A phenylalanine on a short strand, surrounded by aspartates and glutamates, was the most distinctive residue of this binding site. It belonged to a YcgN family cysteine cluster protein from Moraxella, possibly a single domain of it, and its partner was a 94-residue minibinder. All the structures and outcomes described here were computed, not measured.

The target sequence: MISDEMRPRFWENYCLDELTDAEWEALCDGCGACCLVKFLDDDDAKYTEYTDVACQLLNTKTGHCQNYAERQRFVPDCIRLTAQMMPQMLWLPRHCAYKRLYLGQGLPAWHRLLKGTQNHGAGFAKVSVAGRCVSELGMSDADIERRVVKWVKP

The starting binder: QVIRLRPFGREEDQERVAREVARRLLRLGLAELSRYAPLPSEASRIVSVEAPRVRIDDRIVWSIILRDGDGRPVVRAVLDPREGELRFRRLVRA

The two are predicted to dock like this:
């Protein structure tokens, strides 16, 4: 019988595919960066280029999805990340807990799970999209091309 | 996919080469271009190309976009004249 409670230090004691749904969701830092429009190089994820243009469902002030539960009704291509998808998801931001753990790295030092707190440490502000992005609504491809940024990196 | 080119730094040369690369990609057509980049499943005949000059940080690159008759982007590439590279890429939303 396995409890649905979060196990002690689960991010370092278990493989990603062994995590409960609660443990999986707790890994997400809420930065919003994976919801940015991006250019992928299918041969090499290191050439991924992020823009500061955000998915239409993202609240640009908070960095959170405005309609998370029904997001696929409005953005059908929205990805629900799973452990099995990770080999194809190396374009994820460098700080993303899912990517870092898949690669055998630890959580970022500011991550609330490591701090044992409700809020992330100070370094989170450097990776959060809150207040640093604009909605994709009404933007042309040319507008998007001009908004590539360096503060999100794969 | 990456196509290697002779590196070049002069801006006049960069624009001229970017136009030449864009024109050559336009002439290749869907079958040949599929070897370098995944194409949309509903891709139709490519009829136009643009190659705007784009500043990314301290680099100048040329963003090449090939479009079909409905104006839909079919192929995207970036030409980096300093590195002598033409890289095919795709735009991903959310």
């Amino acid at each position: 019988m396995i409890s649905d409670e979060m196990r002690p230090r689960f991010w370092e004691n278990y493989c990603l595919d062994e995590l409960t749904d609660a443990e999986w969701e707790a890994l997400c830092d809420g930065c919003g960066a994976c919801c940015l429009v991006k250019f992928l190089d299918d041969d090499d994820a290191k050439y991924t280029e992020y823009t500061d243009v955000a998915c239409q469902l993202l609240n640009t002030k908070t960095g959170h999805c405005q309609n998370y539960a029904e997001r696929q009704r409005f953005v059908p291509d929205c990805i629900r990340l799973t452990a099995q998808m990770m080999p194809q998801m190396l374009w994820l931001p460098r700080h993303c807990a899912y990517k870092r753990l898949y690669l055998g790295q630890g959580l970022p030092a500011w991550h609330r799970l490591l701090k044992g707190t409700q809020n992330h440490g100070a370094g989170f502000a450097k990776v959060s999209v809150a207040g640093r992005c604009v909605s994709e609504l009404g933007m042309s491809d040319a507008d998007i091309e001009r908004r590539v940024v360096k503060w999100v990196k794969p | 996919q990456v196509i290697r080119l002779r590196p070049f730094g002069r801006e006049e040369d960069q624009e001229r080469v970017a136009r030449e690369v864009a024109r050559r990609l336009l002439r290749l057509g869907l079958a040949e271009l599929s070897r370098y980049a995944p194409l949309p499943s509903e891709a139709s005949r490519i009829v136009s190309v643009e190659a705007p000059r784009v500043r990314i940080d301290d680099r100048i690159v040329w963003s090449i976009i090939l479009r079909d008759g409905d104006g839909r982007p079919v192929v995207r590439a970036v030409l980096d004249p300093r590195e002598g590279e033409l890289r095919f890429r795709r735009l991903v939303r959310a």

That phenylalanine was the target's Phe39. In the starting model, the binder's last strand ran alongside it, with Arg90 and Val92 forming backbone hydrogen bonds to the target's Leu40 and Lys38. Binder arginines also reached the target's Asp41, Asp42, Glu49, Glu136, Asp141 and Glu145. Each mutant was compared with the parent sequence, meaning the best design up to that point.

The modeled complex suggested that P73A did not change binding to the target. The binder's Pro73 sat in a loop and only grazed the target's Asp141, and alanine did the same. The proline ring appeared dispensable, but removing it brought no advantage, so the parent was kept.

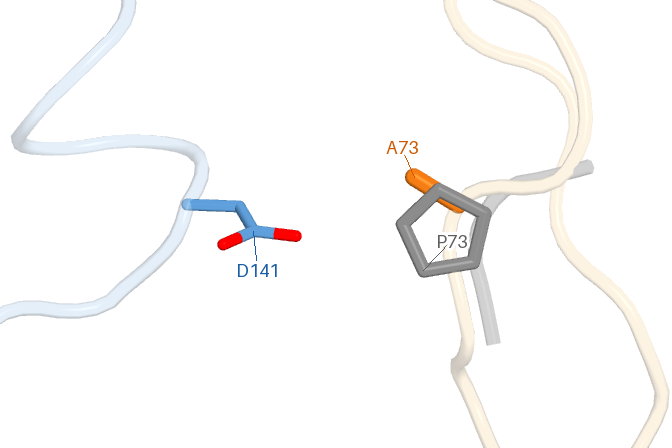
P73A near the target's Asp141, with the old side chain in gray, the new one in orange and target residues in blue. Throughout, dashed lines are the polar contacts of just the one model drawn; the text goes by what most predictions agree on, which may be fewer bonds.

Per the model, P73S probably impaired recognition of the target. The binder could no longer be placed with confidence, and the mutation was dropped. Since alanine had been tolerated, serine's polar hydroxyl may have been the trouble, though the faint original contact with the target's Asp141 does not explain the result.

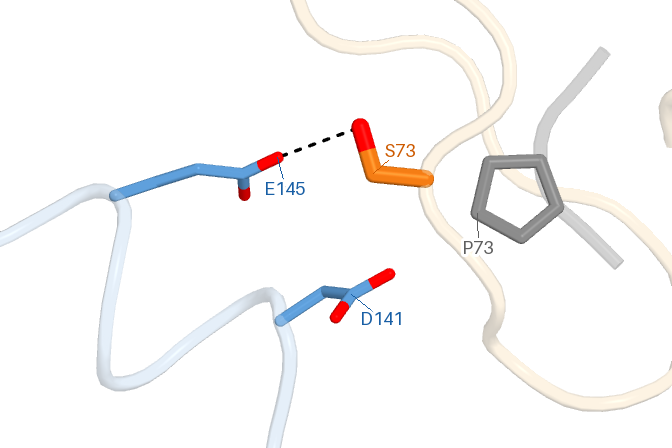
P73S with the target's Asp141 and Glu145.

The R87E variant was predicted to lose much of its affinity. From the binder's sixth strand, Arg87 had formed a salt bridge with the target's Asp41 while lying against Tyr47 and hydrogen bonding to it. With glutamate there, no reliable complex emerged. Reversing the charge probably turned attraction to that aspartate into repulsion, and the arginine stayed.

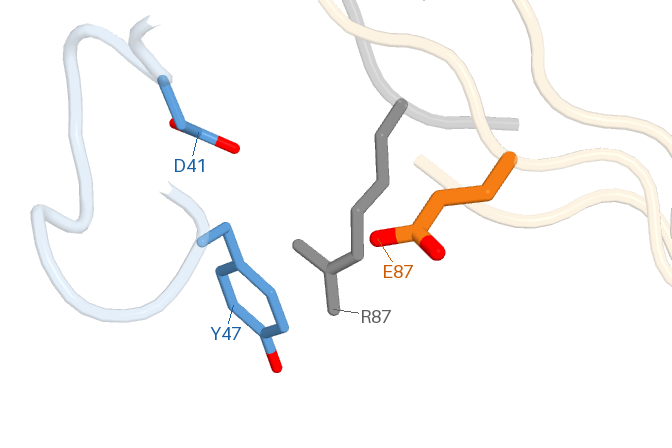
R87E with the target's Asp41 and Tyr47.

Predicted affinity for the S63Y variant went down. Ser63, on the binder's fourth strand, had hydrogen bonded to the target's Glu145. Tyrosine also carries a hydroxyl, but at the far end of a bulky ring, which may not have fitted where the target's helix came so close. The mutant's binding mode was uncertain, and it was set aside.

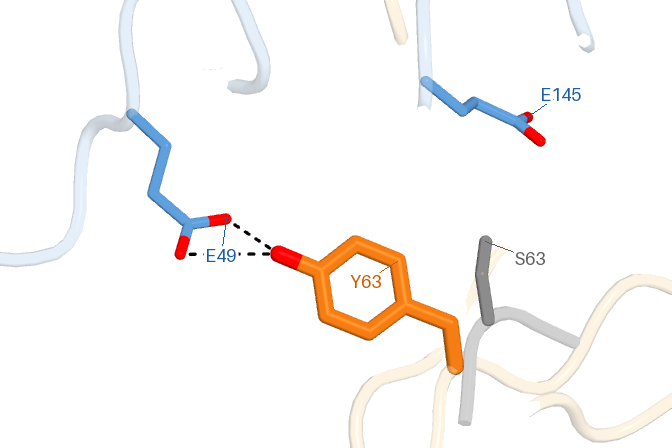
S63Y with the target's Glu49 and Glu145.

In the modeled complex, V92M left binding about where it was. Val92, on the binder's last strand, had rested against the target's Leu40. Methionine preserved that contact and the backbone hydrogen bond to Lys38, while extending to the target's Lys38 side, Ile79 and Trp91. Elsewhere, the binder's Ile65 met the target's Glu145. The broader contact did not translate into a predicted gain, so valine remained.

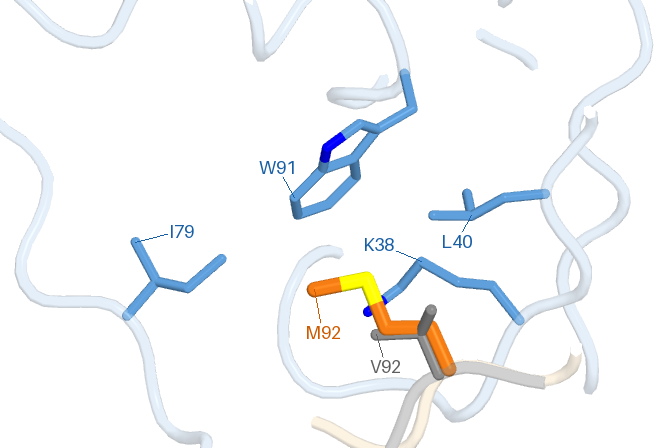
V92M with the target's Lys38, Leu40, Ile79 and Trp91.

According to the model, R59Q/R90M/L91T probably weakened recognition severely. The binder's Arg59 had only brushed the target's Glu49, but the other two positions lay in the paired strand. There, Arg90 had formed a salt bridge with the target's Asp42, and Leu91 had covered the target's Val37 and Phe39.

The mutant had no trustworthy placement and was discarded. Removing positive charge opposite an acidic surface and shrinking a hydrophobic contact were both plausible costs, but the mutations came together and none could be singled out.

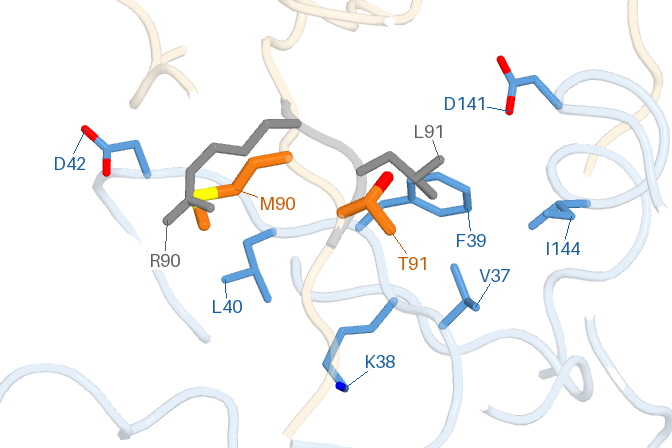
R90M and L91T with the target's Val37, Lys38, Phe39, Leu40, Asp42, Asp141 and Ile144.

The I56R variant was expected to gain a great deal of affinity. Ile56, on the binder's third strand, had touched only the target's Val148. Arginine kept that contact and added salt bridges to the target's Glu49 and Glu145. Its long side chain can offer a hydrocarbon stem to a nonpolar neighbor and a charged tip to acids, which probably explains the fit. Although the binder's Arg90 lost its packing against the target's Leu40, this mutant became the parent sequence.

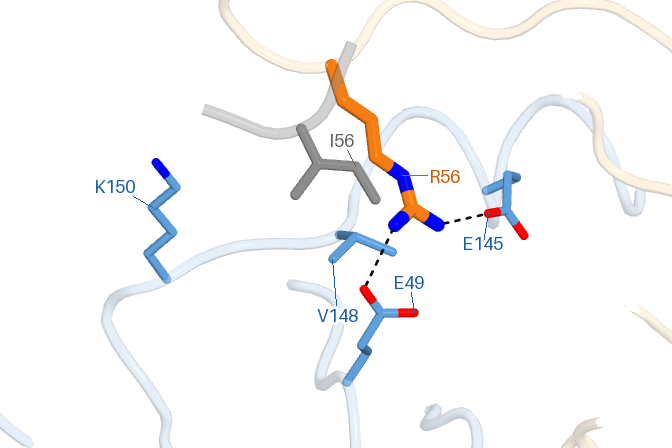
I56R with the target's Glu49, Glu145, Val148 and Lys150.

Predicted affinity for P38I/R87K/F88L fell steeply. The binder's Pro38, in a loop, had skimmed the target's Asp42, and its Phe88 had made only glancing contact with the target's Leu40 and Asp41. Arg87 had again been engaging the target's Asp41 and Tyr47.

The model could not settle on a complex, and the parent stood. Lysine retains the positive charge but lacks arginine's flat guanidinium group, which suits an aromatic neighbor. That might have mattered, but so might either accompanying mutation.

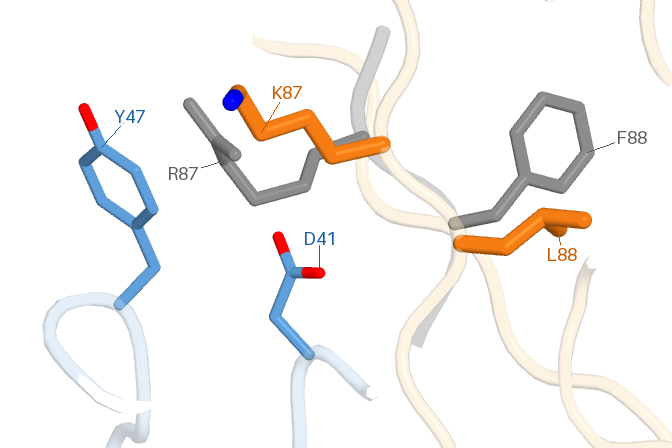
R87K and F88L with the target's Asp41 and Tyr47.

The modeled complex suggested that R56I/E85V/L91R greatly loosened binding. Returning binder position 56 to isoleucine removed its salt bridges to the target's Glu49 and Glu145, leaving only the Val148 contact. Position 85, on the sixth strand, had no lasting contact with either side chain. The new Arg91 still lay against the target's Val37 and Phe39 and added a salt bridge to Asp141.

The binder's Arg59 and Arg76 picked up the target's Glu49 and Glu145, respectively, and Arg90 regained the target's Leu40, evidently without making up the deficit. Given the earlier I56R result, the reversion was the likeliest cause, although the other mutations were not tested alone. None was carried forward.

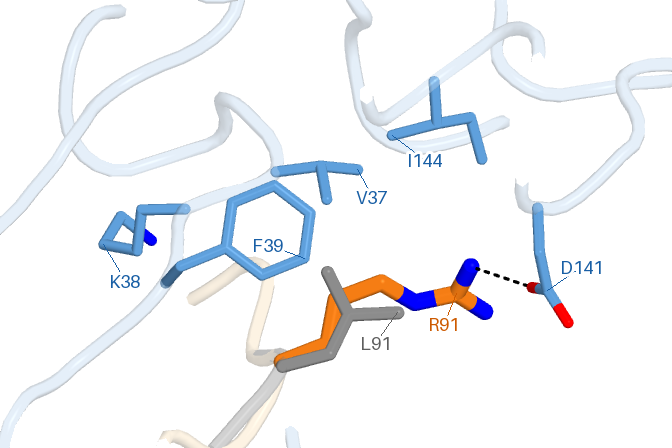
L91R with the target's Val37, Lys38, Phe39, Asp141 and Ile144.

Per the model, R56F probably did heavy damage to recognition, and the binder's position became doubtful. Phenylalanine could in principle cover the target's Val148, but it had no charge to offer Glu49 or Glu145. With both isoleucine and phenylalanine faring far worse than arginine, this binder position seemed to need more than hydrophobic bulk. Arg56 was retained.

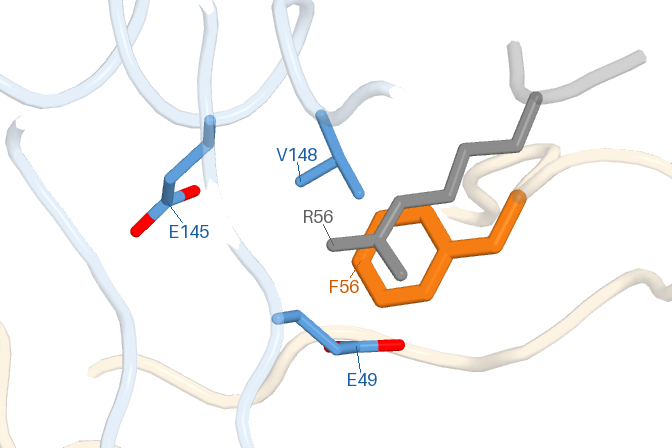
R56F with the target's Glu49, Glu145 and Val148.

The L91K variant was predicted to gain affinity. Like the leucine before it, the binder's Lys91 lay across the target's Val37 and Phe39, but its amino group also formed a salt bridge with Asp141. Nearby, the binder's Arg93 came against the target's Cys55, and its Ala94 gained a backbone hydrogen bond to the target's Cys34.

As at position 56, the benefit probably came from adding a well-placed charge without surrendering the nonpolar contact. Arginine had made the same contacts at position 91, so any benefit from it may have been masked by its companion mutations. L91K joined I56R in the parent sequence.

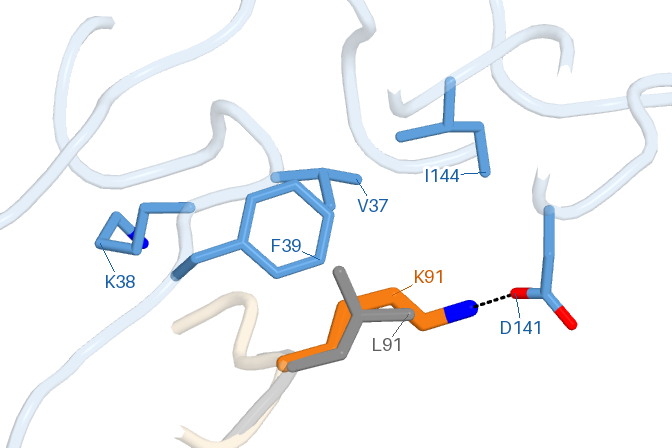
L91K with the target's Val37, Lys38, Phe39, Asp141 and Ile144.

Predicted affinity for R87D/V92Q/R93S dropped sharply. In the parent, Arg87 had held the target's Asp41 and Tyr47, and Val92 had paired with the target's strand. Arg93, in the binder's tail, had touched the target's Val37 and Cys55 and formed a salt bridge with Glu136.

The mutant bound in a different orientation in the model, with none of the new residues in steady contact. An acid at position 87 echoed R87E, but the other losses could also have contributed. The parent was unchanged.

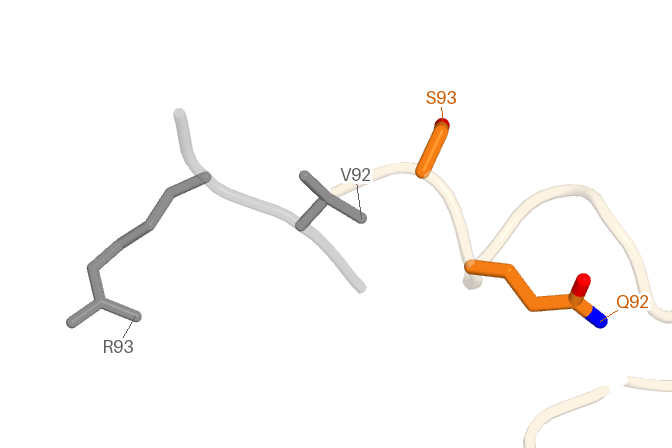
R93S and V92Q, with the old binder laid onto the new pose and no target residue close enough to be drawn.

In the modeled complex, F88T loosened binding considerably. Phe88, on the binder's sixth strand, had been in only marginal contact with the target's Leu40 and Asp41. Threonine hydrogen bonded to the target's Asp42 through both backbone and side chain, and the binder's Arg87 regained its hydrogen bond to the target's Tyr47.

However, the binder's Arg90 lost its contact and salt bridge with the target's Asp42, and Arg56 lost its bridge to the target's Glu145. The phenylalanine may have supported the binder's own structure, holding other side chains in place. It was kept.

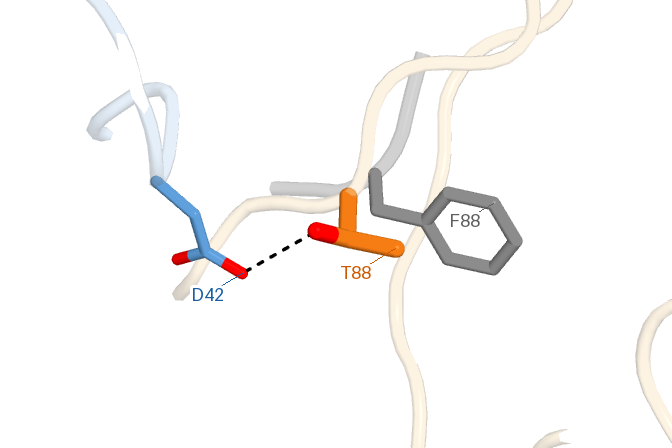
F88T with the target's Asp42.

The model indicated that S63A/R76Y/V78I probably enhanced recognition. The binder's Ser63 was by now simply resting against the target's Glu145, and alanine did likewise. On the fifth strand, Tyr76 exchanged arginine's salt bridge with the target's Asp141 for a hydrogen bond, while its ring pressed against Asp141 and Phe39. Neither valine nor isoleucine at position 78 made steady contact with the target.

With Lys91 already pairing with the target's Asp141, a second nearby charge may have been less useful than an aromatic ring, though no variant isolated the tyrosine. Despite lost packing between the binder's Arg90 and the target's Asp42, and between Arg93 and the target's Cys55, all three mutations entered the parent sequence.

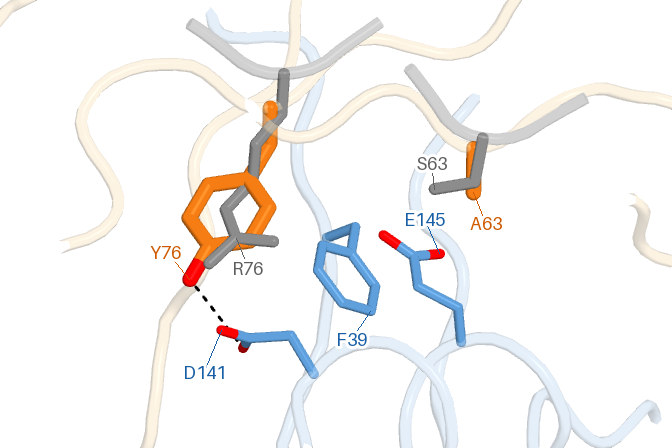
R76Y and S63A with the target's Phe39, Asp141 and Glu145.

The V92I variant was expected to keep roughly the affinity of the parent. Isoleucine maintained the backbone hydrogen bond to the target's Lys38 and the contact with Leu40, and added packing against the target's Lys38 and Trp91. The binder's Arg93 and Ala94 also touched the target's Cys55 and Ile79, respectively. As with methionine, a larger hydrophobic side chain was accommodated without clear benefit, and valine stayed.

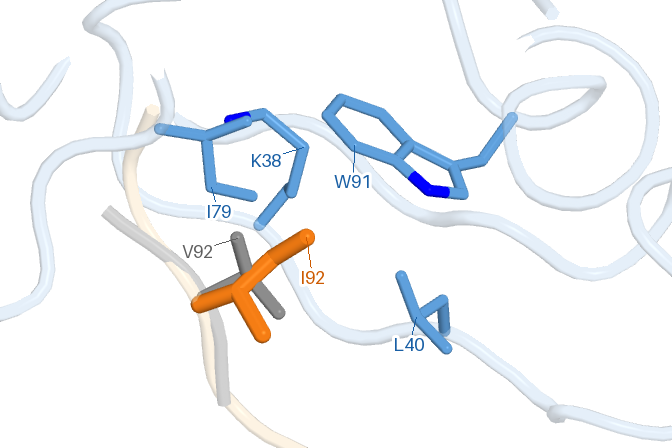
V92I with the target's Lys38, Leu40, Ile79 and Trp91.

The best design overall carried I56R/S63A/R76Y/V78I/L91K. It had a confidently modeled interface and was predicted to bind far better than the starting binder.

Its sequence: QVIRLRPFGREEDQERVAREVARRLLRLGLAELSRYAPLPSEASRIVSVEAPRVRRDDRIVWAIILRDGDGRPVVYAILDPREGELRFRRKVRA

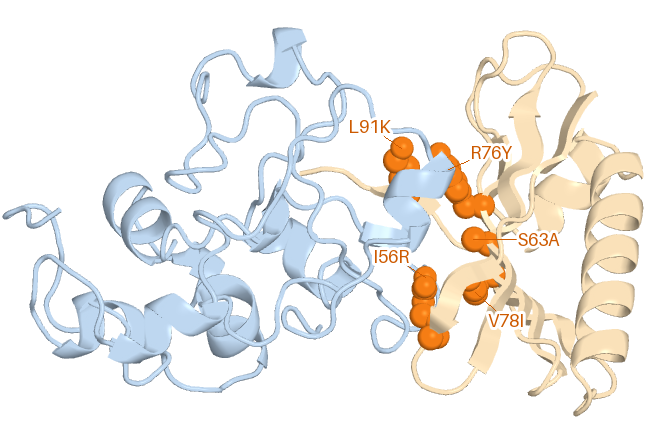
The final complex, with the target in pale blue, the binder in pale orange and the side chains that differ from the start as orange spheres.

For this target, the predictions favored a binder strand paired with the target's Lys38 to Leu40, supported by long, positively charged side chains. The clearest preferences were arginine at binder position 56, spanning the target's Val148, Glu49 and Glu145, and lysine at 91, covering the target's Val37 and Phe39 while reaching Asp141. Arginine at 87 suited the target's Asp41 and Tyr47, and arginines at 67, 89, 90 and 93 supplied further salt bridges, though their individual worth was not isolated.

The favored binder also had a small residue at 63, tyrosine at 76 as part of a combination, phenylalanine at 88, and a hydrophobic residue at 92, where valine was enough. The predictions argued against an acid at 87, a purely hydrophobic side chain at 56, a bulky ring at 63, serine at 73, and threonine at 88, whose new hydrogen bonds came at the expense of existing salt bridges.